EthD domain-containing protein (Actinomycetes): reading a minibinder interface one mutation pair at a time

The surface covered here is mostly greasy: one face of a helix, the edge of a neighboring strand, and a loop that adds a single acidic side chain. The target is an EthD domain-containing protein from Actinomycetes, and the binder is a 78-residue minibinder. Everything below, structures and outcomes alike, was computed with a model that judges the interface; nothing was measured in a lab.

Target sequence: MTNAIMVVKTNPVGGREDEFNAWYSGQHVPEILRVPGFVGARRYVALDQPVDDGGDAGFRYVAIYEIEGPVPDALAALGAAGIEPSPAMDERTSVAVYTTFPPKP

Starting binder sequence: SEAEEKLERGEAVVFKLKKRNIMAIISRSPYNKDKYVLMEVKYDPEYNVYNIKPKILEKEEAFKKVREYLKLIKEEQQ

Computed backbone of the complex, before any changes:
Amino acid sequence: MTNAIMVVKTNPVGGREDEFNAWYSGQHVPEILRVPGFVGARRYVALDQPVDDGGDAGFRYVAIYEIEGPVPDALAALGAAGIEPSPAMDERTSVAVYTTFPPKP
Amino acid sequence: SEAEEKLERGEAVVFKLKKRNIMAIISRSPYNKDKYVLMEVKYDPEYNVYNIKPKILEKEEAFKKVREYLKLIKEEQQ
Repeated sequence: MTNAIMVVKTNPVGGREDEFNAWYSGQHVPEILRVPGFVGARRYVALDQPVDDGGDAGFRYVAIYEIEGPVPDALAALGAAGIEPSPAMDERTSVAVYTTFPPKP
Repeated sequence: SEAEEKLERGEAVVFKLKKRNIMAIISRSPYNKDKYVLMEVKYDPEYNVYNIKPKILEKEEAFKKVREYLKLIKEEQQ
């Protein structure tokens, strides 16, 4: 019984931030929450202007999803849902899943 | 192949490449029957974290990916 989070870092396509946010909050989050194993979500935005200093360009938005149950099962179900991102979301993303700390023995 | 037949029917297909710590899921988009979604999940055992790369594919690319994953599974069995 592992509690985990999926951390999704994204940017809107330039000039399409309002469209991106409307889609993300209004459609994308609810779609993911209907996938078995995904039981909660919260969105965050950067406190200041995005950091864009070359190498590791920043992300303005973070969505954190809570996962209940076996992580591989939840991720397989997510993949099977075939959820498409909006064209208002920039292609460069970061998606990773972390388990609780301390880690399960 | 059975995987290609499943994908053509709109069923998701899952490939587990255990030696590479990769699970790949390919499914047909419920929004556009000409589009497919690849979700590649890589487990990093050093940090105990899953990294996920989603990608939208055209039909030809999706079926090419199916064949590539089948080849990799066969190689892992040797």

On the target, the helix offers V71, P72, L75, A76, L78, G79, A80 and A81, the strand offers M6 and V95 to Y98, and the loop offers G82, I83, E84 and P85. The starting binder laid strands across this. Its M23, I25, M39 and V41 covered the helix, and Y50 and I52 sat over L75 while their backbones paired with target V97 and V95. Its loop residues S29 and Y31 met E84. Each candidate below carried two mutations on the baseline, meaning the best design so far, so try guessing each result before reading on.

1. The first candidate was Y50V/I52Y, two swaps on the binder strand that pairs with the target's edge. Y50 had packed on V71, L75 and V97, and I52 on L75 and V95. The candidate was a poorer predicted binder, so the baseline stayed as it was. The model gave no trustworthy placement for either new side chain. A likely reason is size: valine is much smaller than the tyrosine it replaced, and tyrosine is bulkier and more polar than isoleucine.

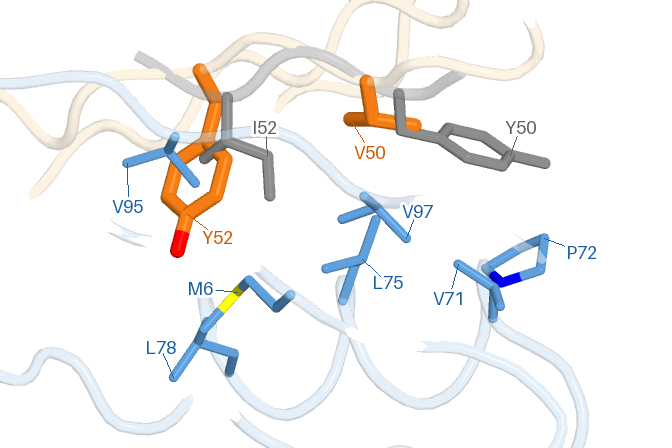
Close-up of Y50V/I52Y near target V71, L75, V95 and V97, with the old side chains gray, the new ones orange and the target's residues blue. In every panel, a dashed line is a polar contact in that particular model; the description keeps to bonds found in a majority of the models.

2. I25L/S27P changed another binder strand, the one crossing the end of the target helix. I25 had packed on A76 and G79; S27 had packed on A80, and its side chain had hydrogen-bonded to the backbone of G79. The calculation strongly disfavored this pair, and the baseline was kept. The new contacts could not be modelled reliably. Proline is the likelier culprit, since it fits poorly within a strand and cannot replace serine's side-chain hydrogen bond, but the two mutations were never separated.

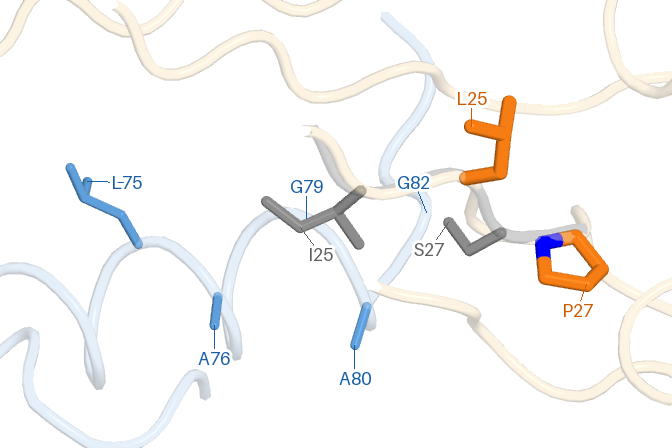
Close-up of I25L/S27P, laid onto the earlier design's pose, near target A76, G79 and A80.

3. V37R/V49T touched two strand valines at different edges of the interface. V37 had rested on G82 in the target loop, and V49 on the ring of target Y98. By the model, this candidate was less likely to bind, and the baseline went forward unchanged. Neither new residue had a dependable pose. Both mutations replaced a nonpolar side chain with a more polar one, which probably cost some greasy contact, even with acidic E84 close to position 37.

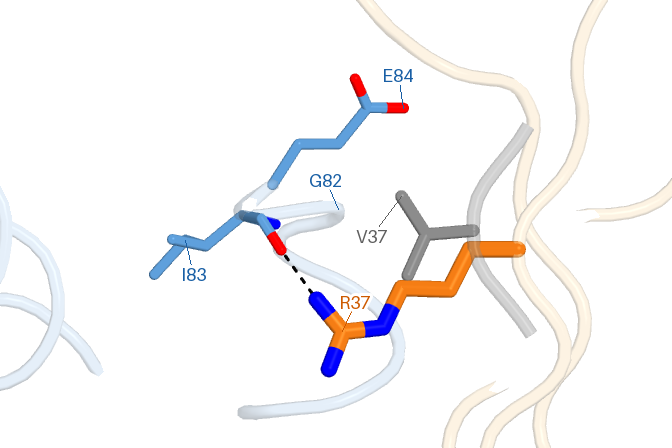
Close-up of V37R near target G82, I83 and E84.

4. A12P/N48F combined a loop position with a strand position at the rim. A12 had packed on target A80, while N48 had made only glancing contact with T99 and P103. The modelled interaction got stronger, and this candidate became the new baseline. P12 still packed on A80, and F48 had no lasting contact with the target. The contacts therefore don't explain the gain, and it can't be assigned to either mutation.

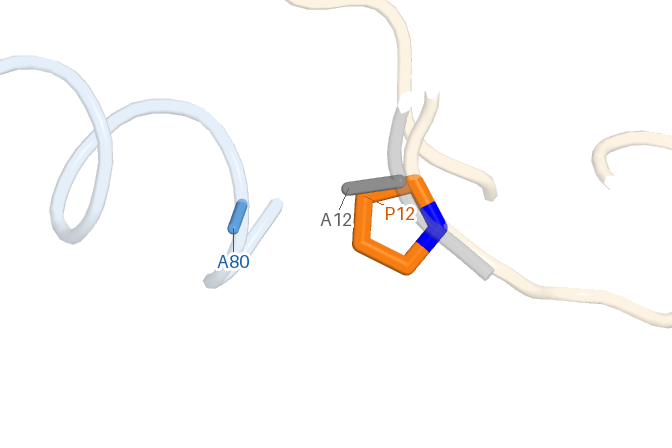
Close-up of A12P near target A80.

5. M39T/Y50M altered two residues that both lean on target L75. M39 had also covered L78 and G79, and Y50 had also covered V71 and V97. The result was a much poorer predicted binder, leaving the baseline in place. No reliable contacts could be read for T39 or M50. Threonine is shorter and more polar than methionine, so lost greasy cover over the helix is a reasonable guess, though the change at position 50 may have contributed.

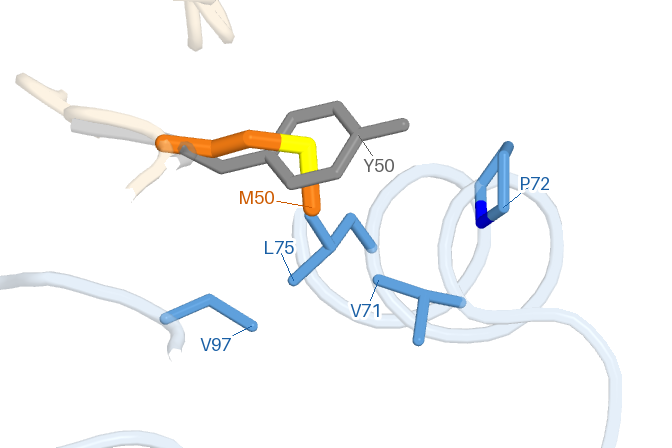
Close-up of Y50M near target V71, P72, L75 and V97.

6. V49Y/I56W put larger aromatic rings at two positions. V49 had packed on Y98, and I56 on E84 and P85. The calculation disfavored the candidate, and the baseline held. Here the model did place both residues: Y49 still met Y98 and added A96, while W56 kept E84 and P85. Contacts were thus held or gained, yet the prediction worsened. The contact picture doesn't say why; the extra bulk may simply have been hard to accommodate.

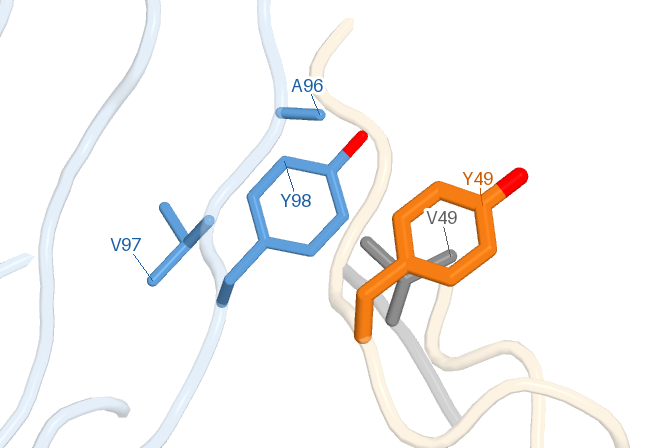
Close-up of V49Y near target A96, V97 and Y98.

7. V37W/I52Y again paired a loop-facing position with the central strand. In the current baseline V37 packed on both G82 and E84, and I52 on L75 and V95. With the two aromatics in place, the modelled interaction became far weaker, so the baseline did not move. Neither new side chain was placed with confidence. Both are much larger than what they replaced, and a crowded fit is a plausible cause.

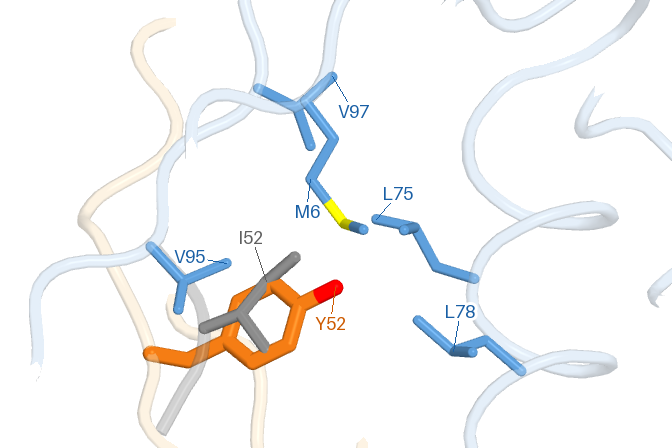
Close-up of I52Y, laid onto the earlier design's pose, near target L75, V95 and V97.

8. M23L/V49M swapped nonpolar residues for other nonpolar residues. M23 had packed on P72, L75 and A76 of the helix, and V49 on Y98. By the model, the candidate was far less likely to bind, and the baseline was retained. Its new contacts stayed unresolved. Since greasy character was preserved at both sites, polarity can't be the explanation; side-chain shape may matter here, but which position was at fault is unknown.

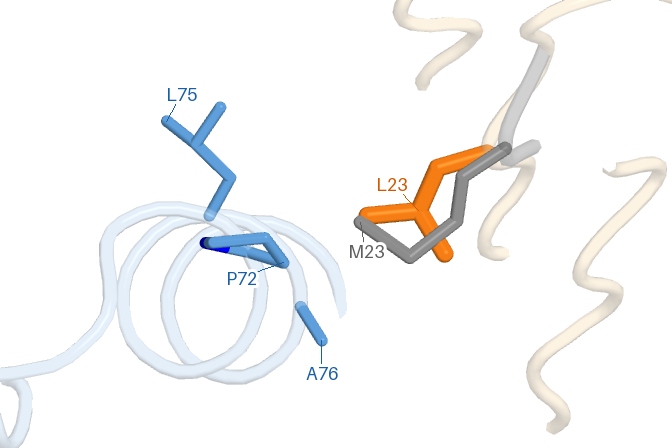
Close-up of M23L near target P72, L75 and A76.

9. P30K/Y31K placed two lysines side by side in the binder loop facing the target's acidic patch. P30 had packed on G82. The binder's Y31 had packed on E84 and hydrogen-bonded to the target's own E31. The calculation favored this candidate, which became the new baseline. K30 now packed on A81 and G82 and formed a backbone pairing with G82, while K31 kept its contact with E84 but lost the bond to E31. Positive charge near a negative side chain is a sensible reason, shared between the two.

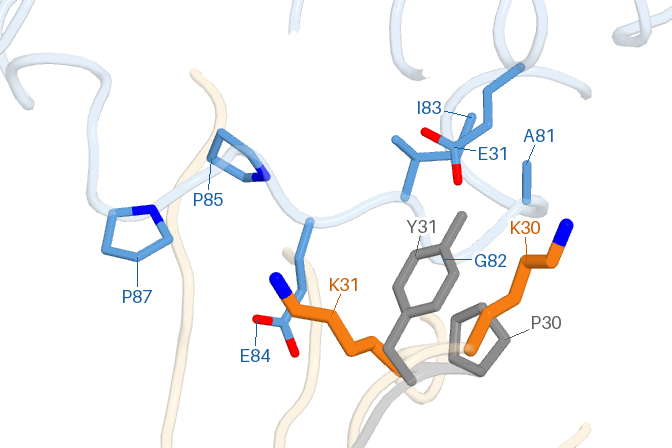
Close-up of P30K/Y31K near target E31, A81, G82 and E84.

10. S27N/V49P came next. In this baseline the S27 side chain hydrogen-bonded to the backbone of both G79 and G82 and packed on A80, while V49 packed on Y98. The candidate was a far poorer predicted binder, and the baseline carried on. No firm pose emerged for N27 or P49. Proline tends to disrupt a strand, which could account for much of the loss, although asparagine is also bulkier than serine.

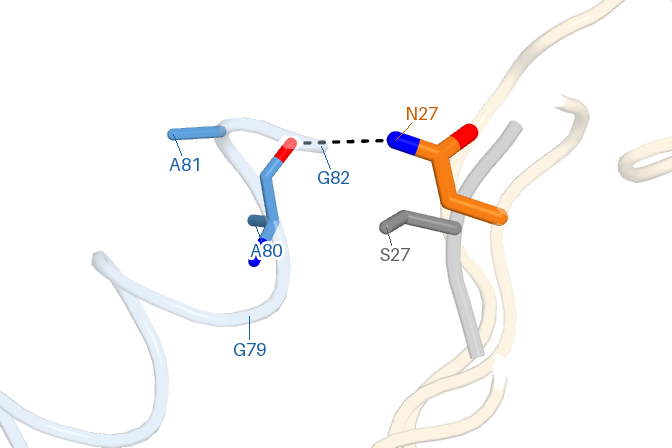
Close-up of S27N near target G79, A80, A81 and G82.

11. I25D/V49D introduced an acidic side chain at two nonpolar positions. I25 had packed on A76 and G79, and V49 on Y98. The modelled interaction weakened greatly, so the baseline remained. Neither aspartate could be placed reliably. Charge is the natural suspect: burying it against alanine, glycine or an aromatic ring is costly, and nothing in the old contacts of either position offered a positive partner.

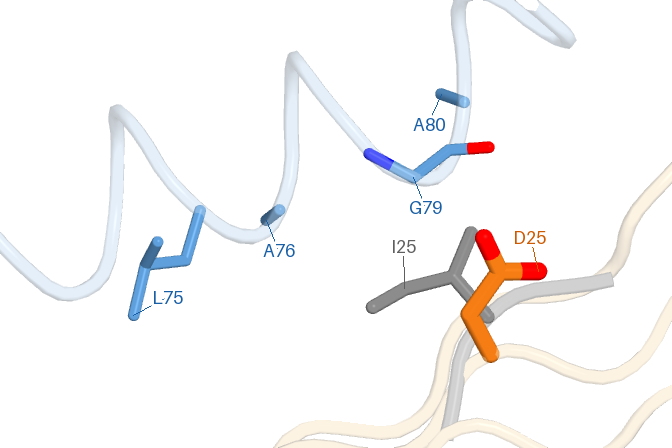
Close-up of I25D near target L75, A76, G79 and A80.

12. Y50I/I52D changed both central residues of the pairing strand. Y50 had packed on V71, L75 and V97 and paired with V97; I52 had packed on L75 and V95 and paired with V95. The model saw practically no difference, so the baseline was not replaced. The contacts, however, were rearranged. I50 now packed on V95 and paired with its backbone, D52 merely grazed T93, F48 reached V71 and P72, I25 also met A80, and V49 lost Y98. Probably I50 and F48 supplied greasy cover that offset the charged residue.

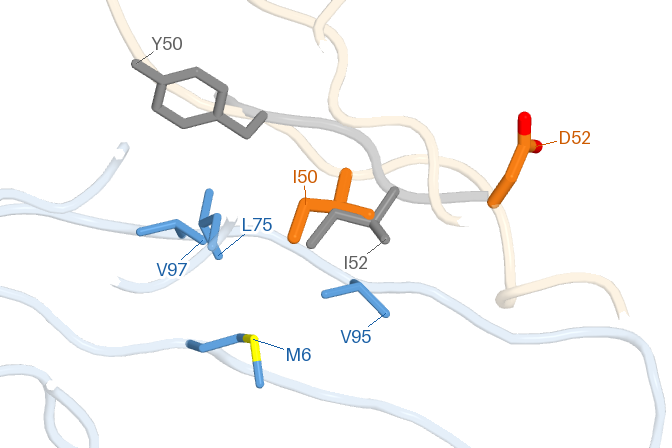
Close-up of Y50I/I52D, with the old binder laid onto the new pose, near target M6, L75, V95 and V97.

13. V37Q/I52S exchanged two nonpolar residues for polar ones. V37 had packed on G82, and I52 on L75 and V95. This candidate was heavily disfavored by the calculation, and the baseline stood. Its new side chains had no dependable contacts. Serine is small and polar, so it can't fill the space isoleucine occupied between L75 and V95, which probably hurt; Q37 may have added to it.

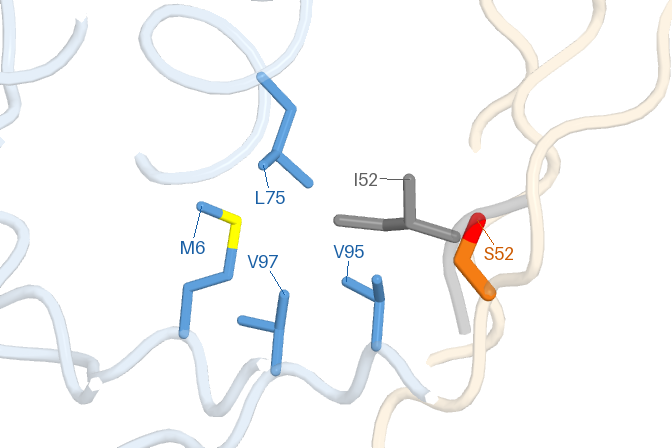
Close-up of I52S near target M6, L75, V95 and V97.

14. S29R/F48L set a positive charge beside the target's acid and trimmed the rim aromatic. S29 had packed on E84 and hydrogen-bonded to it, while F48 had only brushed T99. By the model, the pair was far less likely to bind, and the baseline was unchanged. R29 did form a salt bridge with E84, L48 packed on P103, and the backbone of K31 bonded to E84. Yet S27 lost its bond to G82, K30 its pairing there, and I56 its contact with E84. Those losses probably outweighed the new charge pair.

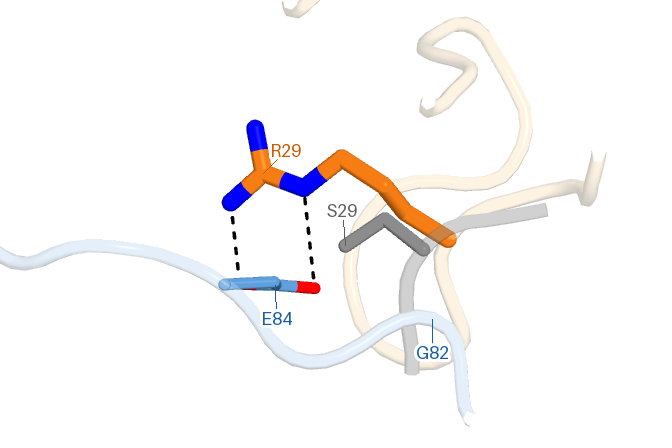
Close-up of S29R near target G82 and E84.

15. M39T/I56N made two nonpolar contact residues polar. M39 had packed on L75, L78 and G79, and I56 on E84 and P85. The candidate proved a much poorer predicted binder, and the baseline was kept. T39 touched only G79, and N56 only P85. Losing both leucines fits the result well, since threonine is too short and polar to replace methionine there, but the two mutations share the blame.

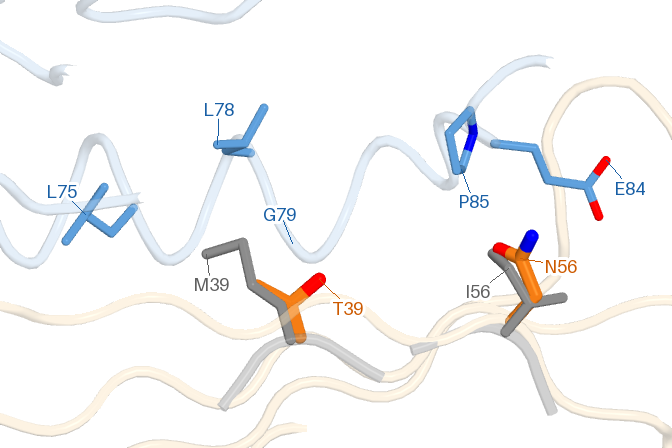
Close-up of M39T/I56N near target L75, L78, G79, E84 and P85.

16. S27A/E58N paired an interface residue with a loop residue that had no steady contact with the target. S27 had packed on A80, with side-chain hydrogen bonds to the backbone of G79 and G82. The modelled interaction grew stronger, making this the new baseline. A27 kept A80 and gave up both hydrogen bonds; N58 still had no steady contact. Perhaps a small nonpolar residue simply suits A80, but E58N may have contributed, and the contacts alone don't settle it.

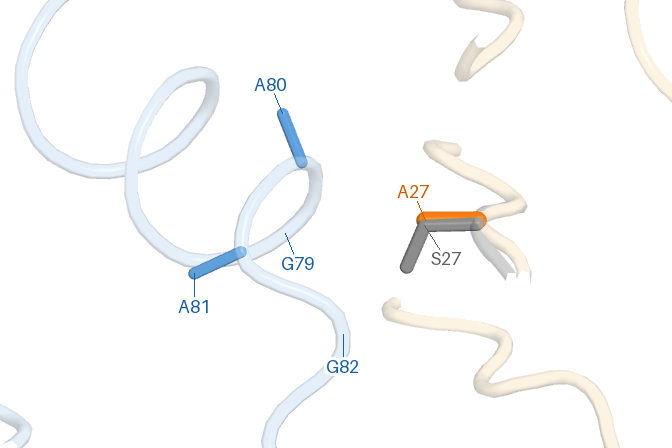
Close-up of S27A near target G79, A80, A81 and G82.

17. K35R/M39N joined a loop position near the acid to one over the helix. K35 had only skimmed E84, while M39 had packed on L75, L78 and G79. The calculation disfavored the candidate, and the baseline stayed put. R35 gained a salt bridge with E84, but N39 held on to G79 alone. The polar asparagine's loss of the two leucines probably cost more than the new charge pair returned.

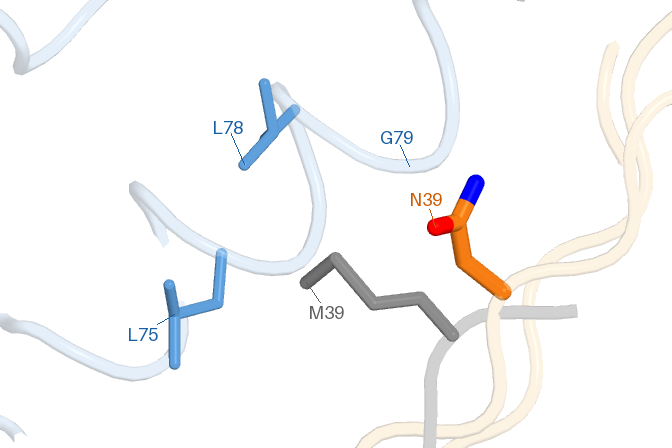
Close-up of M39N near target L75, L78 and G79.

The best design overall is therefore the baseline set by S27A/E58N, which also carries A12P/N48F and P30K/Y31K. The model rates it a far better predicted binder than the start.

Final binder sequence: SEAEEKLERGEPVVFKLKKRNIMAIIARSKKNKDKYVLMEVKYDPEYFVYNIKPKILNKEEAFKKVREYLKLIKEEQQ

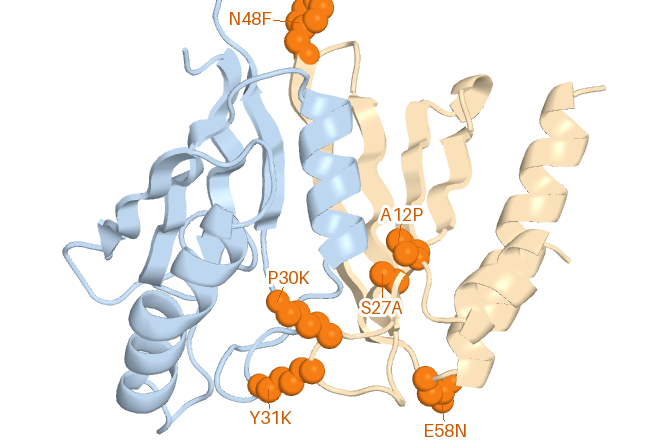
The whole final complex, with the target pale blue, the binder pale orange and the side chains that differ from the start shown as orange spheres.

What does this target want from a binder? The predictions favor a snug, nonpolar surface over the helix. M23, I25 and M39 carry it, with V41 beside them on L75, though V41 was never changed. Threonine or asparagine at 39 lost the leucines whenever the contacts could be read. Leucine at 23 or 25 also came with large losses, so being greasy may not be enough.

On the pairing strand, the predictions favor I52 against L75 and V95: tyrosine and serine there both went with losses. Y50 looks useful but not essential, because Y50I/I52D broke even by shifting its contacts. At 49, valine on Y98 outlasted every polar, charged, larger or proline replacement, and at 37 a modest valine by G82 outlasted arginine, tryptophan and glutamine. I56 did better than tryptophan or asparagine.

At 27, by A80, a small residue is favored; proline and asparagine accompanied large losses. Near E84, lysines at 30 and 31 are favored, while S29 is best left alone. A salt bridge to E84 did not rescue a candidate that lost contacts elsewhere. P12 and F48 came with a gain the contacts don't explain.

The things to avoid are polar or charged groups facing the helix, proline within the strands, and oversized rings at 37, 49 or 52. Since every candidate changed two positions together, each of these lessons is a leaning, not a proof.